Student: What is the target?

Tutor: A cupin type-2 domain-containing protein, or possibly just one domain of it.

Student: Here is its sequence: MKTYMETSFGSLEPLLEHEGKLVAELATFHKEGRSHTHDDWEICYVIKGEGIIISGENKHGVKEGSVVLIPPKTGHWMIQSGDKELKILLVYSKNR

The binder is a nanobody, numbered sequentially along its chain, that starts as: QVQLVESGGGLVQAGGSLRLSCAVSGRTFSRYSMGWFRQAPGKEREFVAGISGSGSSTYVADSAKGRFTISRDNAKNSVYLQMDSLKPEDTALYYCAAARLFWHHYELEFVPYEYWGQGTQVTVSS

In silico complex, binder last:
């Protein structure tokens, strides 16, 4: 079974699962991602590159080392800037 | 082990409608994103529509957008494809497919679907 998924924007690579649930994954953006929602809190840590993380009505300019918290059920997506890939560690925390 | 059984195919006139059903075995149905694919004679299998495990996200291929609707009923372990305004070019063998949920609710056409049904034939006459 593949350990990563090619996507419309680049790729998603699972890094950590616990009790059958995804806890962390690596997202690589070569172009703008799709808007989506989910029930978990999402912590975004920018490993490489720069861009914008959209969360609801908020626009977060990000670069290497930036951290953004996305609330549950909030529309969000990422926009890669420049000619280099945007690489983000995504960590999910269950909404209580 | 997931088993998928499609039904609801048949012969229909152009402009008509059909509703395909896919019954999914097992207690883990809500953990899977579901997709519909089709394969016409002499063509490669193509993505038609997908739906996330909760049903909150759907995606329909451009060729079917506005005409086809995917839905699911997690209590009945079933996924559906409502096909309206059918055209002769929709004639194909339609397959239901399943993939693990946790990283693909917004990339449904790219999901590496792991389980596949045997297919149900849809034939649209002019």
């Amino acid at each position: 079974m593949k350990t990563y998924m090619e996507t419309s924007f680049g790729s998603l690579e699972p890094l950590l699962e616990h009790e059958g649930k995804l806890v962390a994954e690596l997202a690589t953006f070569h172009k703008e991602g799709r808007s989506h929602t989910h029930d978990d809190w999402e912590i975004c840590y920018v490993i490489k590159g720069e861009g914008i993380i959209i969360s609801g009505e908020n626009k977060h300019g990000v670069k290497e080392g930036s951290v953004v918290l996305i609330p549950p059920k909030t529309g969000h997506w990422m926009i890669q800037s420049g000619d280099k890939e945007l690489k983000i560690l995504l960590v999910y925390s269950k909404n209580r | 082990q997931v088993q998928l059984v499609e039904s609801g195919g048949g012969l229909v006139q152009a402009g008509g409608s059909l509703r395909l059903s896919c019954a999914v075995s097992g207690r883990t149905f809500s953990r899977y994103s579901m997709g519909w694919f089709r394969q016409a004679p002499g063509k490669e299998r193509e993505f038609v529509a997908g739906i996330s495990g909760s049903g909150s996200s759907t995606y329909v291929a451009d060729s079917a957008k506005g005409r086809f609707t995917i839905s699911r009923d997690n209590a009945k372990n079933s996924v559906y494809l409502q096909m309206d305004s059918l055209k002769p070019e929709d004639t194909a063998l339609y397959y239901c497919a399943a993939a693990r949920l946790f990283w693909h609710h917004y990339e449904l056409e790219f999901v590496p679907y792991e389980y596949w049904g045997q297919g149900t034939q849809v034939t649209v006459s002019s």

Where does it sit?

Tutor: Its CDR3 loop lies against the target's Met5 to Phe9 loop, Arg34, His36 and Leu22. Every structure and binding effect we discuss is a computational prediction, not a measurement. Each mutant is compared with the baseline, the best design so far.

Student: Binder Glu107 lies against target Met5, Thr7 and Phe9, hydrogen-bonds to Ser8 and forms a salt bridge with Arg34. Glu114 has no steady contact. How do E107H and E114V alter the interaction?

Tutor: The predicted interaction is diminished, and the mutant has no reliable pose. Histidine lacks the negative charge that pairs with Arg34, a likely cause, though E114V may contribute.

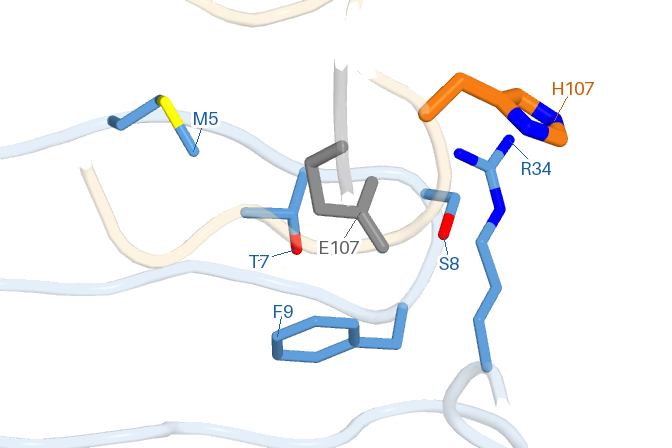
E107H laid onto the earlier pose by target Ser8 and Arg34, with the old side chain gray, the new one orange and target residues blue. Here and below, any dashes link polar atoms that lie close in one sampled model; the description keeps to bonds found in a majority of the models.

Student: Binder Tyr59 grazes target Arg34, and Glu109 forms a salt bridge with it. Do Y59L and E109P help or hurt?

Tutor: They are predicted to hurt, leaving the placement uncertain. Proline removes a charge partner for Arg34 and may also constrain the loop.

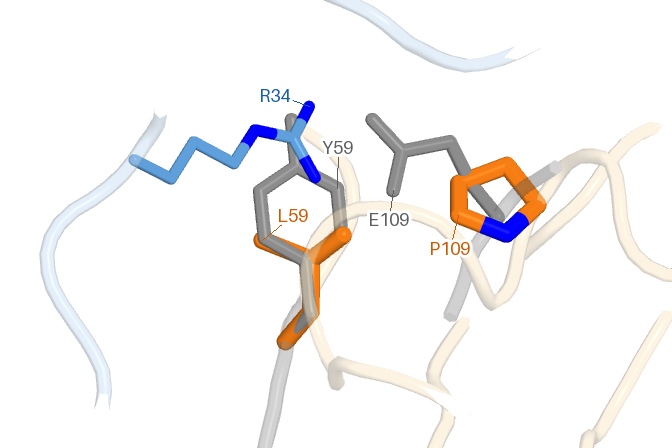
Y59L and E109P laid onto the earlier pose by target Arg34.

Student: Next come Y106F, E107Y, F110M and V111K. Besides Glu107's network, these involve Tyr106 on target Phe9, His36 and Arg34, Phe110 on Thr7 and Ser8, and Val111 brushing Met5. Is binding tightened or loosened?

Tutor: Loosened, by the look of the prediction, with no settled pose. Losing Glu107's charge is again a suspect, but no substitution is isolated.

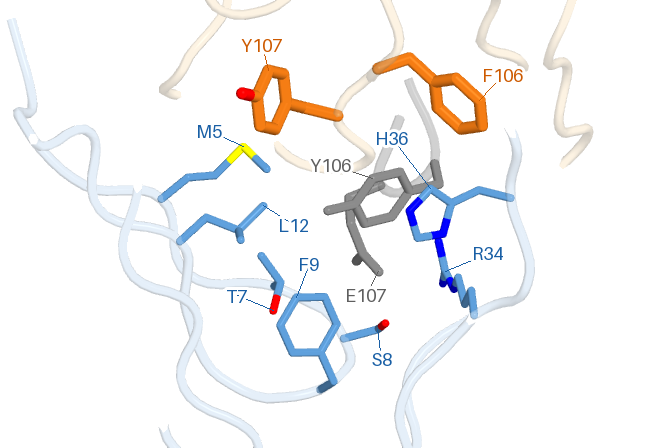
E107Y and Y106F laid onto the earlier pose near target Phe9, Arg34 and His36.

Student: Binder Phe102 only skims target Leu22, and Pro112 skims Met5. What do F102A and P112A do?

Tutor: The modelled interaction weakens, and the pose becomes doubtful. Such faint contacts explain little; the loop's shape may change.

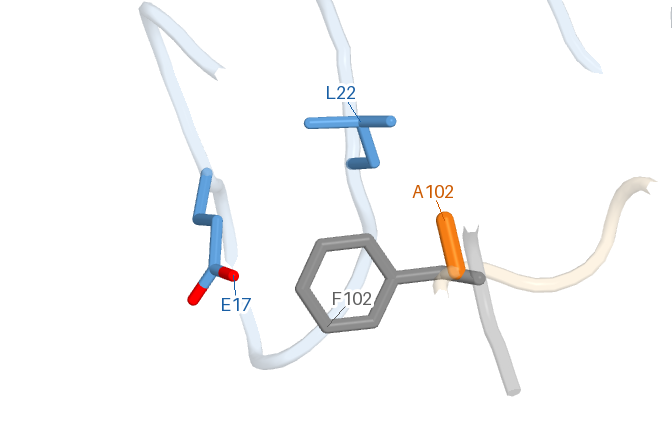
F102A near target Glu17 and Leu22.

Student: How would you rate F102W, at that same light contact, with L108N, where the leucine has no lasting target contact?

Tutor: The pair is expected to hurt, and no dependable pose emerges. The old contacts don't say why.

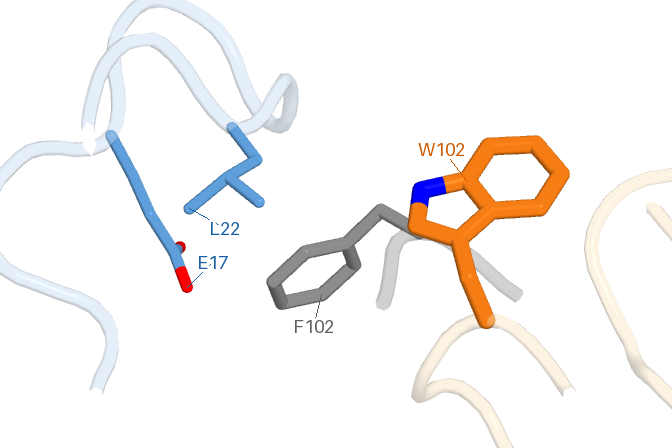
F102W laid onto the earlier pose near target Glu17 and Leu22.

Student: Take Y59F, Y106S, E109D and F110Y. Binder Tyr59, Tyr106 and Glu109 all meet target Arg34, Tyr106 also covers Phe9 and His36, and Phe110 lies on Thr7 and Ser8. Tighter or looser?

Tutor: Tighter, as modelled, so this becomes the baseline. The pose shifts. Phe59 rests against Arg34, Asp109 keeps the salt bridge, and Ser106 retains the His36 contact and a backbone hydrogen bond to Arg34. Tyr110 extends to target Glu6, and binder Phe102 reaches Met5. Broader coverage with the charge pairing intact may explain it, but the credit is shared.

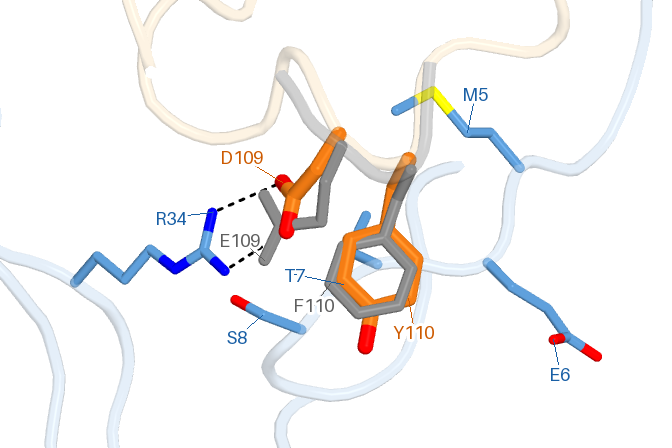
F110Y and E109D with target Glu6, Thr7, Ser8 and Arg34.

Student: Now F59M, F102N, S106V and E107D, changing those contacts with target Arg34, Met5 and His36, plus Glu107's bonds to Ser8 and Arg34. What happens to the interaction?

Tutor: It is predicted to diminish, with no trustworthy placement. Aspartate keeps the charge but may be too short to serve both Ser8 and Arg34. The other substitutions could matter as much.

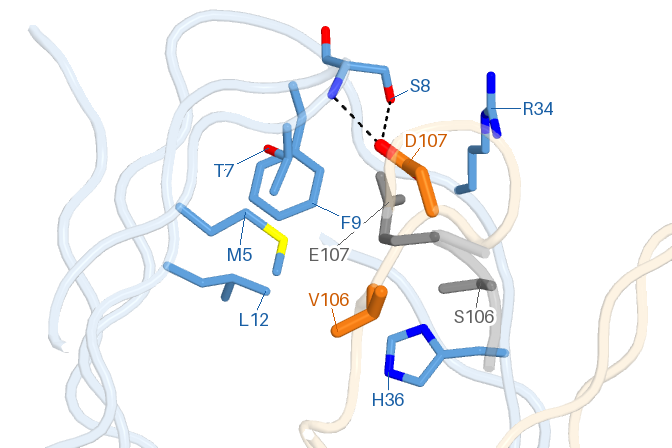
E107D and S106V near target Ser8, Arg34 and His36.

Student: Binder Trp103 rests on target Leu22, Leu101 and Pro112 brush Gly20 and Met5, and Arg31 has no steady partner. Do R31I, L101F, W103R and P112L help?

Tutor: They hurt badly in the prediction, and the pose is unresolved. Arginine may suit the hydrophobic Leu22 poorly, and losing proline may reshape the loop.

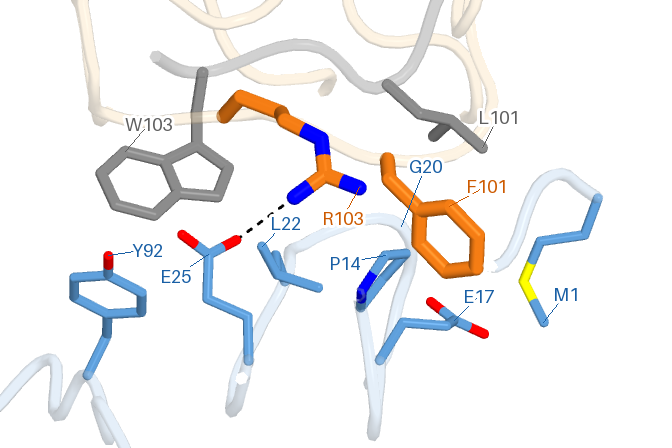
W103R and L101F near target Glu17, Gly20 and Leu22.

Student: Beside Trp103 on target Leu22, binder His104 touches Leu12 and hydrogen-bonds to Glu25. Do W103Y and H104L tighten or loosen binding?

Tutor: Seemingly neither, as computed, so the baseline stays. Neither new residue keeps a steady contact, and the pose shifts, moving binder Phe102 from target Met5 to Pro14 and Glu17. Those contacts may compensate.

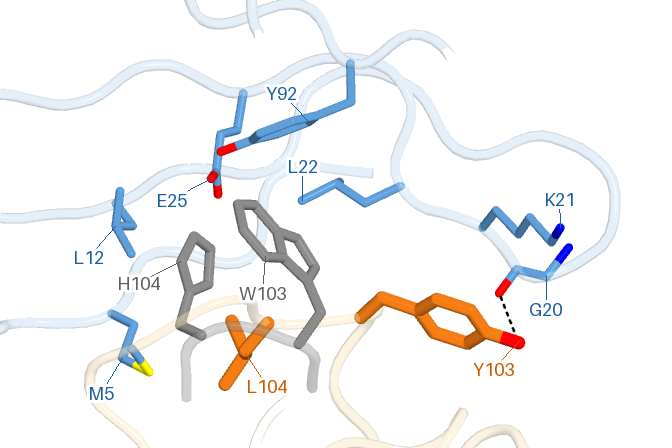
W103Y and H104L near target Leu12, Leu22 and Glu25.

Student: W103V, H104R, S106D and E107I change those same two residues, along with Ser106 on target His36 and Glu107 on Ser8 and Arg34. How does the interaction respond?

Tutor: It is diminished in the model, with no clear pose. Isoleucine cannot make Glu107's salt bridge or side-chain hydrogen bonds, which plausibly contributes.

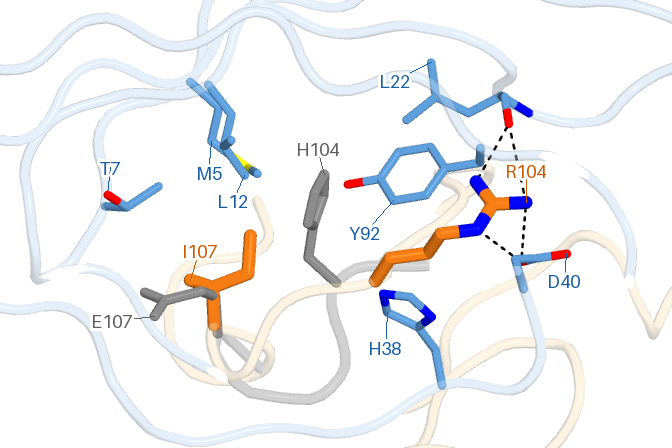
E107I and H104R near target Thr7, Leu12 and His38.

Student: Binder Val111 and Pro112 both just graze target Met5. How do V111L and P112L rate?

Tutor: They are predicted to hurt greatly, leaving no credible pose. P112L features in the earlier large drop too, so leucine may disturb the loop there, though it never appears alone.

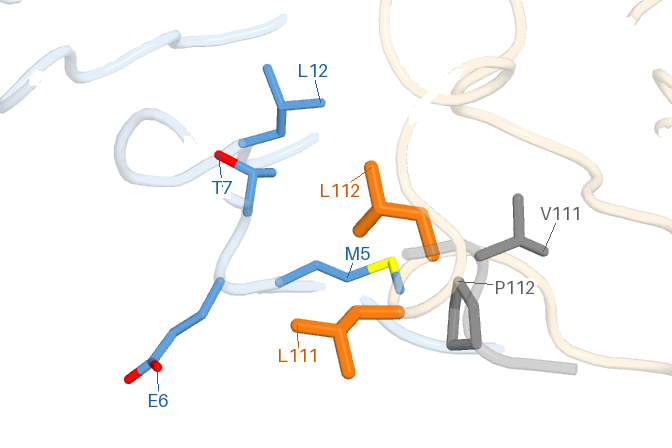
P112L and V111L near target Met5, Glu6 and Thr7.

Student: With L101Y and H104M, replacing a light touch on target Gly20 and the contacts with Leu12 and Glu25, is binding tighter or looser?

Tutor: Predicted binding is about the same, and the baseline stands. Tyr101 skims target Glu17, Gly20 and Leu22, while Met104 has no steady contact. In the shifted pose, binder Phe102 moves to Leu22, Trp103 reaches Met5, and Ser57 hydrogen-bonds to the target's Thr37 backbone. Again, rearrangement may offset the loss.

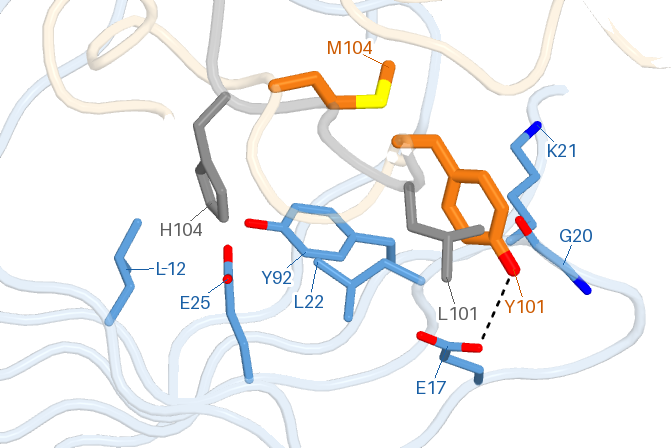
H104M and L101Y near target Leu12, Gly20 and Glu25.

Student: Binder Ser106 meets target Arg34 and His36, and Tyr110 covers Glu6 to Ser8. How do S106N and Y110D change the interaction?

Tutor: The computed interaction is greatly diminished, and the placement is uncertain. Aspartate removes the ring and could bring a negative charge near Glu6; asparagine may also crowd His36.

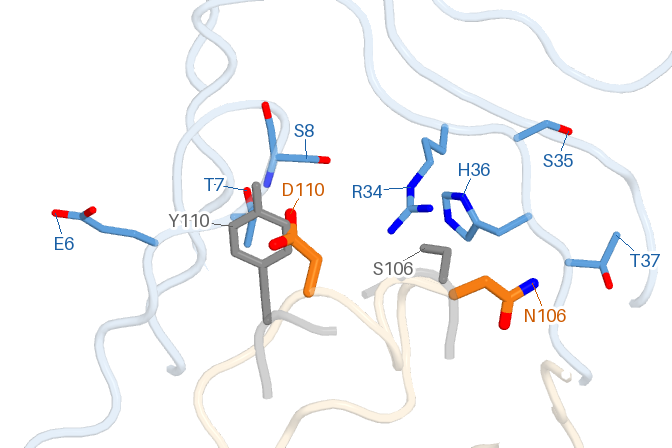
Y110D and S106N near target Glu6, Ser8 and His36.

Student: Binder Phe102 lies on target Met5, and Trp103 on Leu22. Do F102D and W103E help or hurt?

Tutor: They are predicted to help, and both carry into a new baseline. The pose shifts, placing Asp102 against Leu22. Binder His104 leaves Leu12 and Glu25 to meet His38 and hydrogen-bond to Asp40, while Ser106 loses its bond to Arg34. The acids may suit the nearby target lysines, Lys2 and Lys21, although Glu103 sits close to the like charge of Asp40.

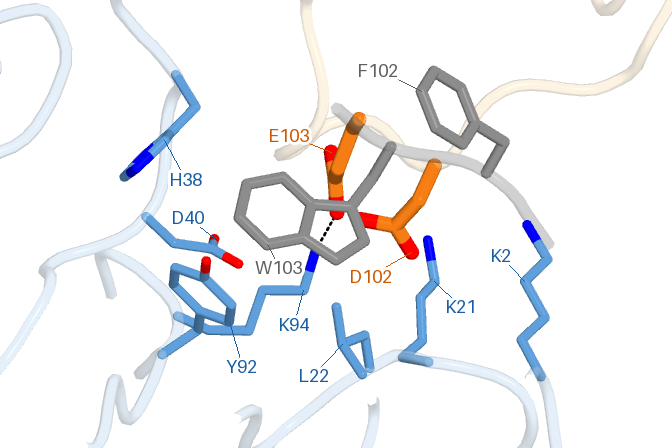
W103E and F102D near target Lys2, Lys21, Leu22 and Asp40.

Student: Ser106 still touches target His36, and Tyr110 still spans Glu6 to Ser8. Do S106N and Y110P tighten or loosen binding?

Tutor: They loosen it sharply in the prediction, with no convincing pose. Losing the aromatic face is a plausible cause, but both large drops involving Tyr110 also include S106N.

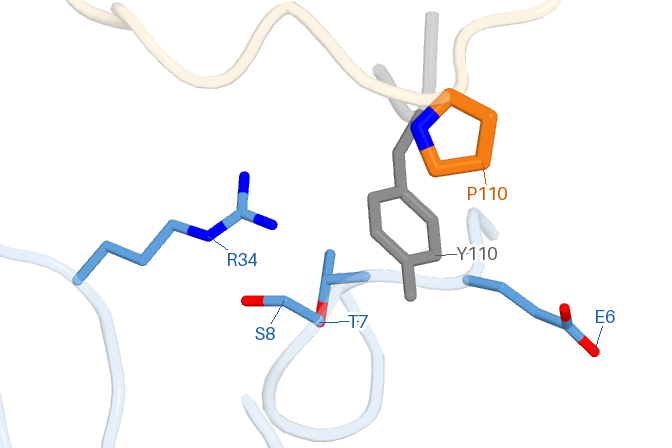
Y110P laid onto the earlier pose by target Glu6, Thr7 and Ser8.

Student: What do D102T and S106T do to the interaction, given Asp102 on target Leu22 and Ser106 on His36?

Tutor: It is expected to weaken. Thr102 has no steady contact, and Thr106 only brushes His36. Threonine lacks aspartate's charge, and its branch may fit less well than serine.

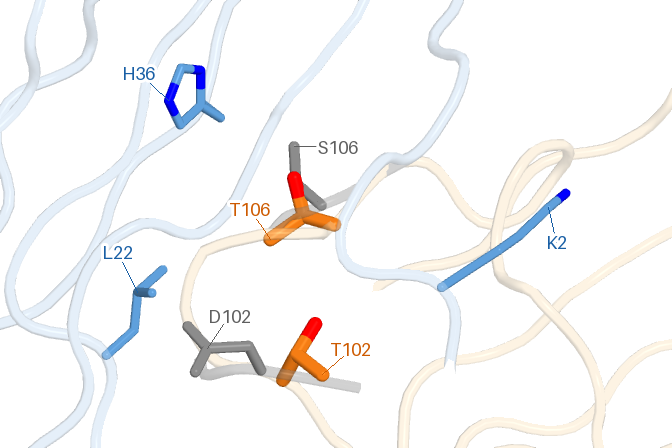
S106T and D102T near target Lys2, Leu22 and His36.

Student: Neither Ala99 nor Pro112 of the binder now has steady contact with the target. How do you rate A99G with P112K?

Tutor: The pair is predicted to help and joins the baseline. Neither new residue makes steady contact either, but binder Asp102 gains a salt bridge with target Lys2. Glu107's packing moves from Ser8 to Thr7, and binder His105 leaves Met5. The effect looks indirect, perhaps through loop shape, and shows that proline is not required at 112.

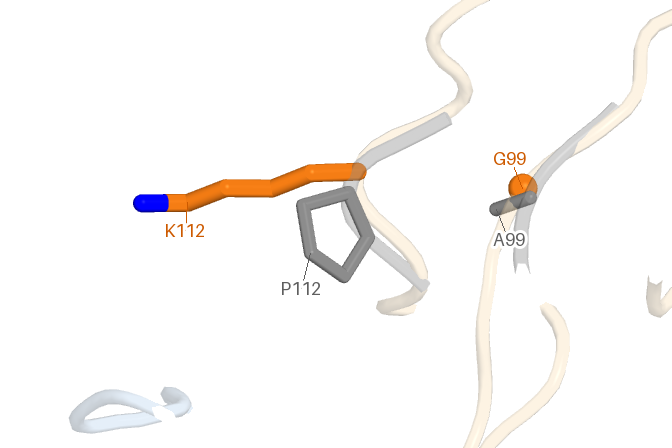
P112K and A99G, with no target residue close enough to be drawn.

Student: Binder Met34 has no steady target contact, while Asp102 touches Leu22 and pairs with Lys2. With M34I and D102F, is binding tightened or loosened?

Tutor: Loosened, going by the model. Ile34 stays off the interface, and Phe102 settles on target Met5 and Leu12 as the pose shifts. New hydrogen bonds form to target His36, Thr37 and Tyr92, but the Lys2 salt bridge goes, as does one between binder Glu103 and target Lys21. Those lost charge pairs probably outweigh the gains.

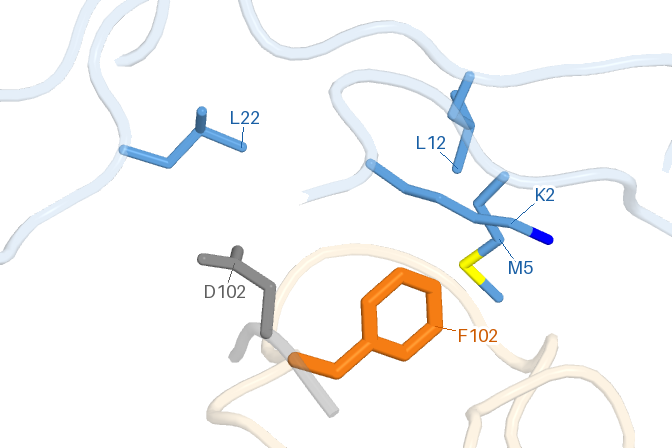
D102F near target Lys2, Met5, Leu12 and Leu22.

Student: Which design is best overall?

Tutor: The one carrying Y59F, A99G, F102D, W103E, Y106S, E109D, F110Y and P112K. It is predicted to bind far better than the start, with a confidently modelled interface.

Its sequence is: QVQLVESGGGLVQAGGSLRLSCAVSGRTFSRYSMGWFRQAPGKEREFVAGISGSGSSTFVADSAKGRFTISRDNAKNSVYLQMDSLKPEDTALYYCAAGRLDEHHSELDYVKYEYWGQGTQVTVSS

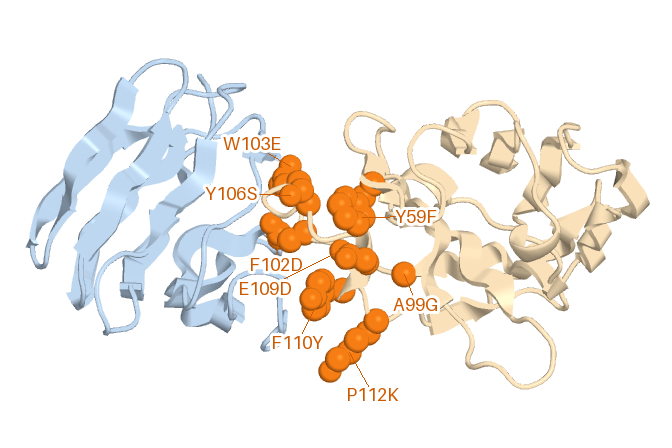
The whole final complex, with the target pale blue, the binder pale orange and side chains that differ from the start as orange spheres.

Student: So what does this target want from a binder?

Tutor: The predictions favor acidic CDR3 side chains facing its positive charges: Glu107 and Asp109 at target Arg34, Asp102 at Lys2, and Glu103 at Lys21, despite the nearby Asp40. Glu107 also hydrogen-bonds to Ser8, and every mutant replacing it fares worse.

Around these, they favor aromatic rings, with binder Tyr110 over target Glu6 to Ser8 and Phe59 against Arg34, and a small serine at 106 beside His36. Binder His104 and His105 hydrogen-bond to target Asp40 and Glu25, although His104 appears replaceable in an earlier pose. Away from the interface, Gly99 and Lys112 are favored together.

The predictions argue against removing the acids, losing the ring at 110, and using asparagine at 106 or leucine at 112. Since substitutions always come in groups, each single-position preference remains an inference.